# Reading an antibody interface with Hfq

The target is Hfq, a bacterial RNA-binding protein, and the binder is an antibody Fv. Structures and binding outcomes here all come from computation, with nothing measured.

Target sequence: MAERSQHLQDQFLNAVRKQKISLTIFLVNGVKLTGIVSSFDNFCVLLRRDGHSQLVYKHAISTIMPSQAVQMFEGEESE

Starting design: VH: QVQLVQSGAEVKKPGASVKVSCKASGYTFTKYWINWVRQATGQGLEWMGGMLASIKNVGYAQKFQGRVTMTTNTAISTAYMELSSLRSEDTAVYYCVRELDDDNVYEPNVILDPWGQGTLVTVSS VL: QSVLTQPPSASGTPGQRVTISCSGSSSNIGLSGVSWYQQLPGTAPKLLIYSDKKRASGVPDRFSGSKSGTSASLAIGGLQSEDEADYYCAAEDDALDGEIVFGGGTRLTVL

H: and L: mark heavy- and light-chain residues, numbered sequentially along each chain. Residues without a prefix belong to Hfq.

At the start, CDR-H3 spans a target helix and strand. H:Asp101 lies against Lys18, while H:Tyr106 contacts Asp10, Asn14 and Phe40. CDR-H1 and CDR-H2 gather around Gln19, Lys20 and Ile21. CDR-L1 touches Leu46, and the acidic CDR-L3 forms salt bridges with Lys20 and Arg48. Each mutant is built on the running best and compared with it.

## Mutant 1

L:Glu92→Asp + L:Gly98→Ser is predicted to impair binding. In CDR-L3, the glutamate bridges to Lys20 and Arg48, whereas aspartate holds no steady contact, probably because it is one carbon shorter. Serine, like glycine, only grazes the target.

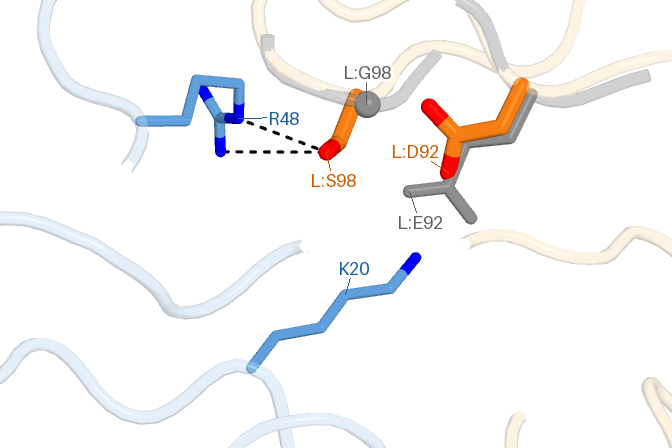
L:Glu92→Asp + L:Gly98→Ser near Lys20 and Arg48, with old side chains gray, new ones orange and target residues blue. These views use one predicted model apiece and draw its polar contacts as dashes; the text follows the consensus of the predictions, so the two can differ.

## Mutant 2

H:Ser54→Leu + H:Glu107→Ile is predicted to be tolerated, with no clear gain. In CDR-H2, leucine replaces a hydrogen bond to Gln71 with packing. In CDR-H3, isoleucine keeps the backbone bond to Arg17 and adds contact with Ser39. Hydrogen bonds lost elsewhere may offset the new packing.

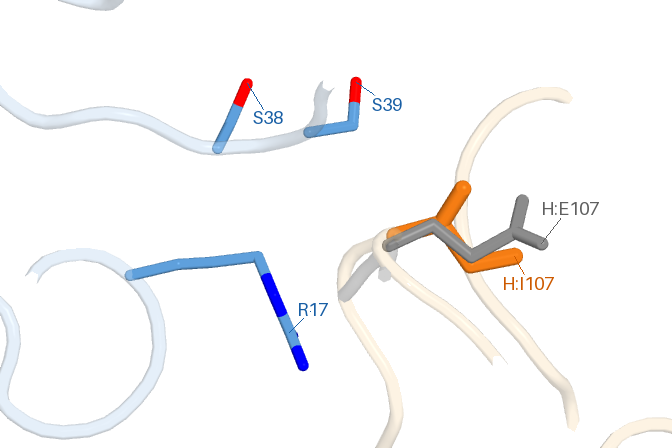
H:Glu107→Ile beside Arg17, Ser38 and Ser39.

## Mutant 3

With H:Lys31→Arg + H:Val105→Tyr, computed binding goes down. The CDR-H1 arginine gains contact with Phe73. The new tyrosine settles against Asp10, Asn14 and Phe40, the patch already used by H:Tyr106, which loses Asn14. The two rings may compete for one surface.

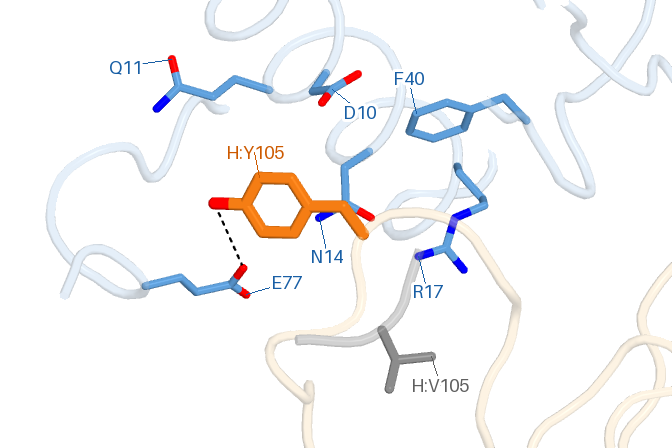
H:Val105→Tyr near Asp10, Asn14 and Phe40, with the old binder overlaid on the new pose.

## Mutant 4

H:Tyr106→Gln + H:Pro108→Tyr is inferior by the score. Glutamine keeps the Phe40 contacts but gives up Asp10 and Asn14. Where proline rested on Ser38, H:Tyr108 bonds to its backbone and reaches Lys20. These gains apparently cannot replace a broad ring against the helix.

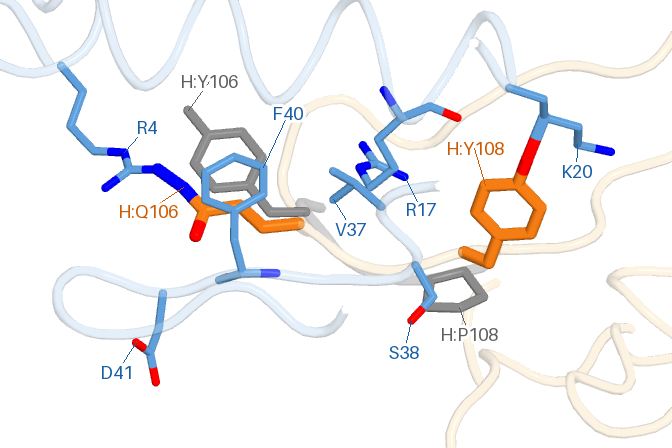
H:Tyr106→Gln + H:Pro108→Tyr near Lys20, Ser38 and Phe40.

## Mutant 5

H:Asp101→Gly + L:Asp97→Trp is predicted to be severely damaging. The old aspartates contact Lys18 and the Arg48–Gly51 turn, respectively. Removing two negative charges from beside basic residues is a plausible cause, but the mutant cannot be placed reliably, so its contacts offer no explanation.

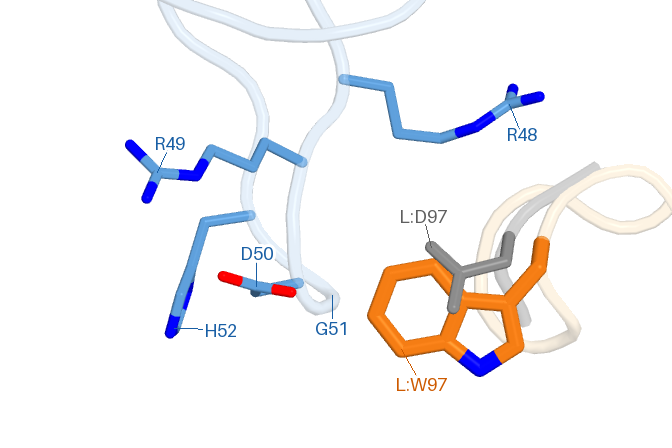
L:Asp97→Trp beside target residues Arg48 to His52.

## Mutant 6

Predicted affinity falls with H:Asp103→Glu + H:Tyr106→Ile. The aspartate only brushes Lys18, while the longer glutamate approaches the like charge of Glu74. Isoleucine bonds to Arg17 through its backbone but loses all the tyrosine's contacts. Both repulsion and the missing ring could contribute.

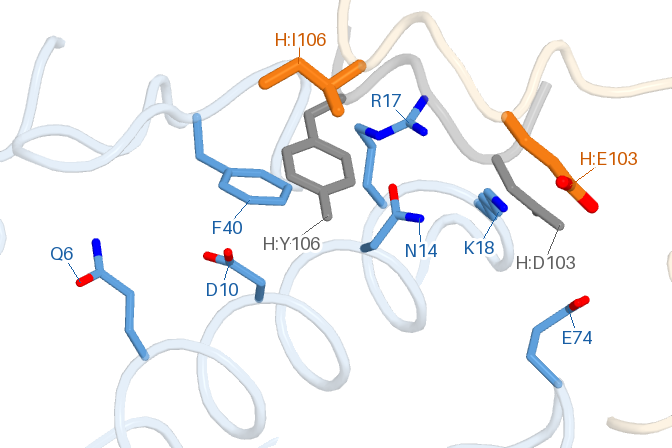
H:Asp103→Glu + H:Tyr106→Ile near Asp10, Asn14, Phe40 and Glu74.

## Mutant 7

For H:Asp101→Glu + L:Gly98→Tyr, computed binding goes down. Glutamate preserves the Lys18 contact, and tyrosine adds packing on Ile36, Ser38 and Arg48. However, three heavy-chain backbone hydrogen bonds disappear, suggesting that the extra bulk disturbs the wider fit.

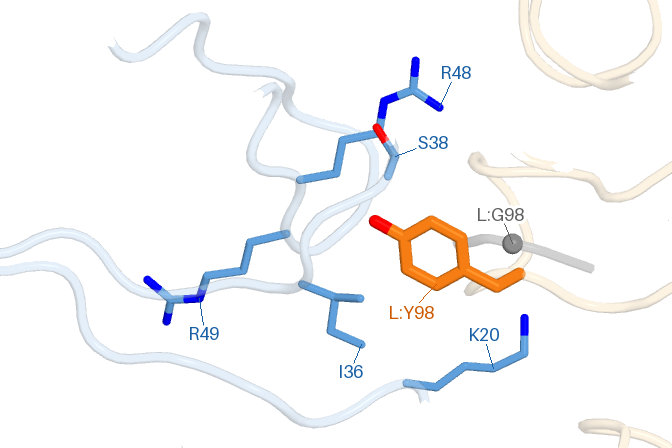
L:Gly98→Tyr near Ile36, Ser38 and Arg48.

## Mutant 8

H:Ser54→Leu + H:Pro108→Asp is predicted to improve binding and becomes the running best. Leucine again packs on Gln71. Proline only rests on Ser38, but aspartate adds a salt bridge to Arg17 and a backbone-to-backbone bond with Ser38. Unlike proline, it has a backbone NH to offer a strand edge. Since the leucine also appears in neutral mutant 2, aspartate is the likelier contributor, though it is never tested alone.

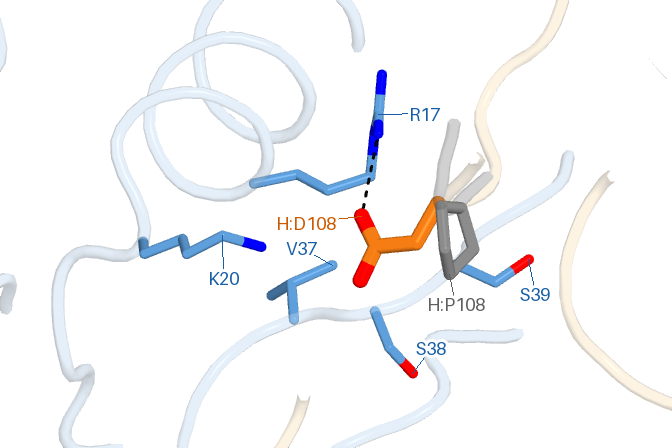
H:Pro108→Asp beside Arg17, Lys20 and Ser38.

## Mutant 9

H:Glu107→Ile + L:Ser32→Leu leaves predicted affinity about level and is not kept. Isoleucine retains the backbone bond to Arg17. In CDR-L1, leucine reaches Ser38 where serine had no steady contact, but touching this small polar residue seems to add little.

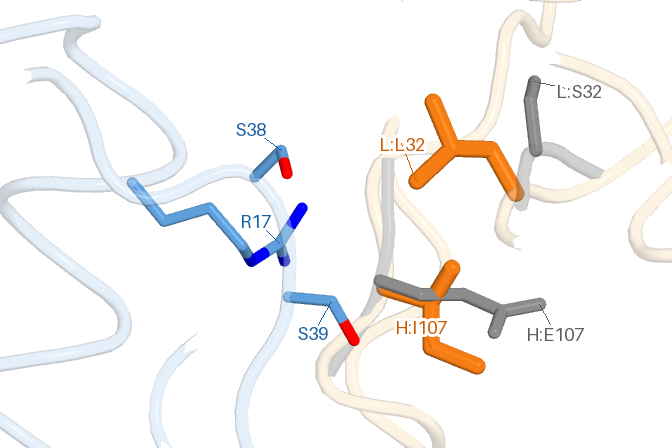
H:Glu107→Ile + L:Ser32→Leu around Arg17, Ser38 and Ser39.

## Mutant 10

H:Ile55→Ala + H:Asn57→Ile is predicted to be damaging. Alanine gives up the packing on Gln19 and Ile21, and isoleucine cannot reproduce asparagine's hydrogen bonds to the Gln19 and Lys20 backbone. Both new residues contact Gln68 instead, evidently a poor exchange.

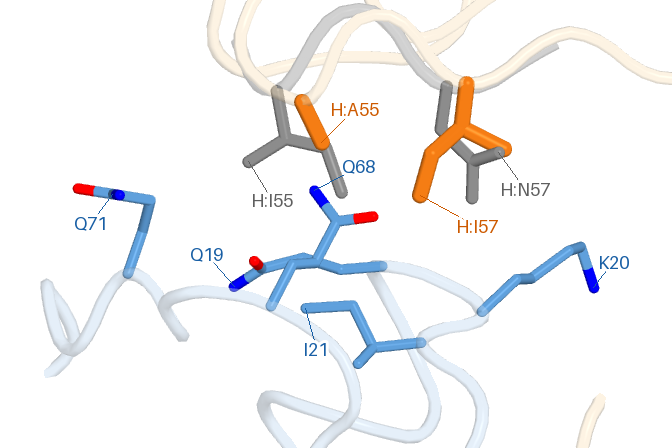
H:Ile55→Ala + H:Asn57→Ile near Gln19, Lys20, Ile21 and Gln68.

## Mutant 11

H:Glu107→Ile + L:Gly33→Leu is superior by the score, and both changes are carried forward. Isoleucine trades the backbone bond to Arg17 for packing on Ser39. Neither glycine nor leucine at L:33 holds a target contact, so the contacts do not explain the gain. The isoleucine appears in two neutral mutants, hinting that the leucine helps indirectly, perhaps by shaping CDR-L1.

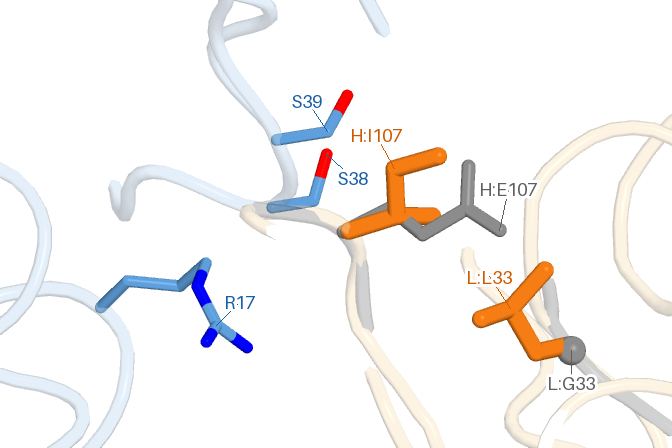
H:Glu107→Ile + L:Gly33→Leu with Arg17, Ser38 and Ser39.

## Mutant 12

Predicted affinity falls sharply with H:Asp101→Arg + L:Asp97→Asn. In the running best, H:Asp101 forms a salt bridge with Arg17. Arginine instead brings positive charge close to Arg17 and Lys20. The asparagine keeps its predecessor's contacts along the Arg48–Gly51 turn, making the charge reversal the stronger suspect.

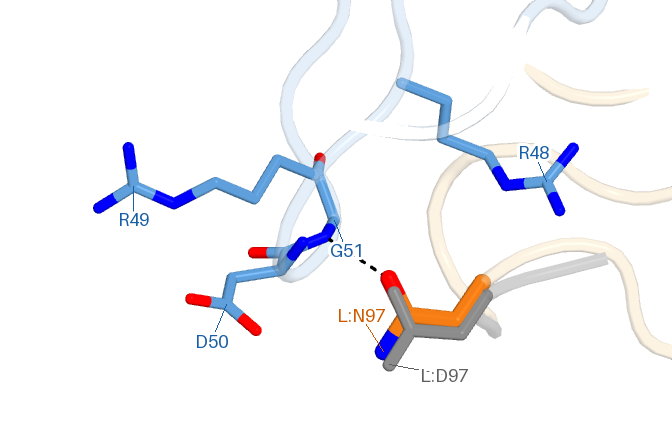
L:Asp97→Asn beside Arg48, Asp50 and Gly51.

## Mutant 13

H:Ile55→Ser + H:Ile107→Asn is predicted to impair binding greatly. Serine abandons Gln19 and Ile21 and scarcely reaches Gln68. Asparagine keeps the Ser39 contact and restores a backbone bond to Arg17. As in mutant 10, lost nonpolar packing at H:55 is a likely cost.

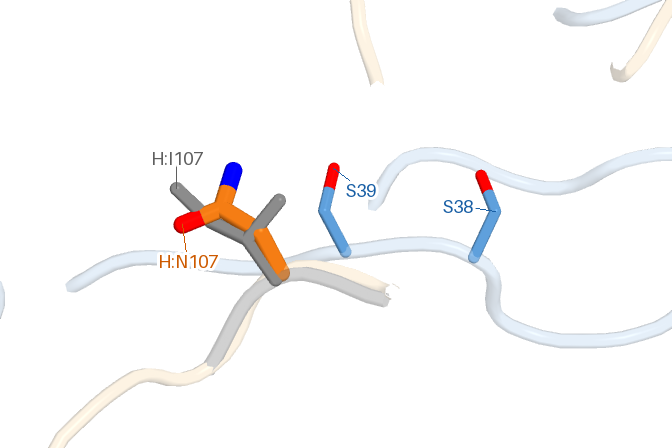
H:Ile107→Asn next to Ser38 and Ser39.

## Mutant 14

H:Ile55→Leu + H:Ile107→Asp is inferior by the score. Leucine still covers Gln19 and Ile21, although neighbouring H:Asn57 loses its bond to Lys20. Aspartate replaces packing on Ser39 with hydrogen bonds to Ser39 and Arg17. Altered branching at H:55 or the cost of stripping water from a charge at H:107 could be responsible.

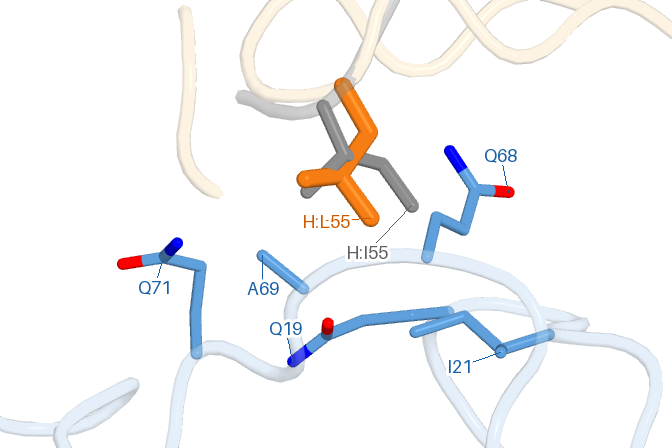
H:Ile55→Leu near Gln19, Ile21 and Gln68.

## Mutant 15

With L:Leu31→Ile + L:Ser32→Leu, predicted affinity rises, giving a new running best. Isoleucine maintains the nonpolar contact with Leu46, while the new leucine just skims Ser38. Farther away, H:Lys31 gains packing on Phe73. A subtle adjustment of fit is possible, but these contacts do not establish a cause.

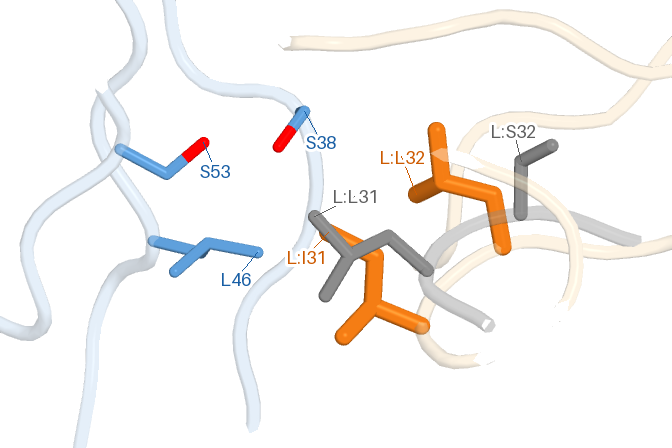
L:Leu31→Ile + L:Ser32→Leu near Ser38, Leu46 and Ser53.

## Mutant 16

L:Asp97→Asn + L:Gly98→Asn is predicted to impair binding. L:Asn97 bonds to Arg48 but loses the aspartate's hold on Asp50 and Gly51. L:Asn98 packs on Arg48, which glycine hardly touches, and the Leu46 and Phe73 contacts vanish. Because L:Asn97 preserves the turn contacts in mutant 12, replacing glycine may be what disturbs this loop.

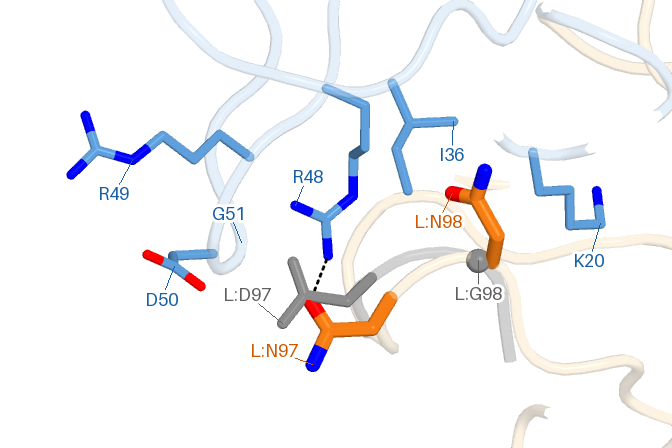
L:Asp97→Asn + L:Gly98→Asn around Arg48, Asp50 and Gly51.

## The final design

Mutant 15 is the overall best, with a confidently modelled interface and predicted binding far stronger than at the start. It carries H:Ser54→Leu + H:Glu107→Ile + H:Pro108→Asp + L:Leu31→Ile + L:Ser32→Leu + L:Gly33→Leu.

Final sequence: VH: QVQLVQSGAEVKKPGASVKVSCKASGYTFTKYWINWVRQATGQGLEWMGGMLALIKNVGYAQKFQGRVTMTTNTAISTAYMELSSLRSEDTAVYYCVRELDDDNVYIDNVILDPWGQGTLVTVSS VL: QSVLTQPPSASGTPGQRVTISCSGSSSNIGILLVSWYQQLPGTAPKLLIYSDKKRASGVPDRFSGSKSGTSASLAIGGLQSEDEADYYCAAEDDALDGEIVFGGGTRLTVL

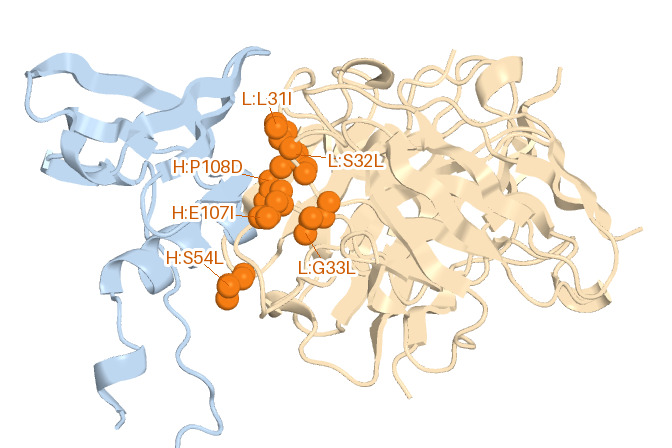
The whole final complex, with Hfq pale blue, the binder pale orange and side chains that differ from the start as orange spheres.

## What Hfq asks of a binder

Every mutant pairs two changes, so preferences at single positions remain inferences.

The predictions favor acidic side chains facing the target's basic residues: aspartates at H:101 and H:108 for Arg17, glutamate at L:92 for Lys20, and aspartate at L:94 for Arg48. L:Asp97 holds the adjoining turn through hydrogen bonds.

They also favor one aromatic ring, H:Tyr106, across Asp10, Asn14 and Phe40, with backbone bonds from H:106 and H:108 to the target strand. Isoleucine suits H:55 against Gln19 and Ile21, supported by the hydrogen bonds of H:Trp33 and H:Asn57. Aliphatic side chains fit at H:54, H:107 and L:31 to L:33, although not all touch the target.

The predictions argue against positive charge at H:101, small residues at H:55, a second ring at H:105 and removal of the ring at H:106. Glycine is best left at L:98, since every mutant replacing it has lower predicted affinity, even when it adds contacts.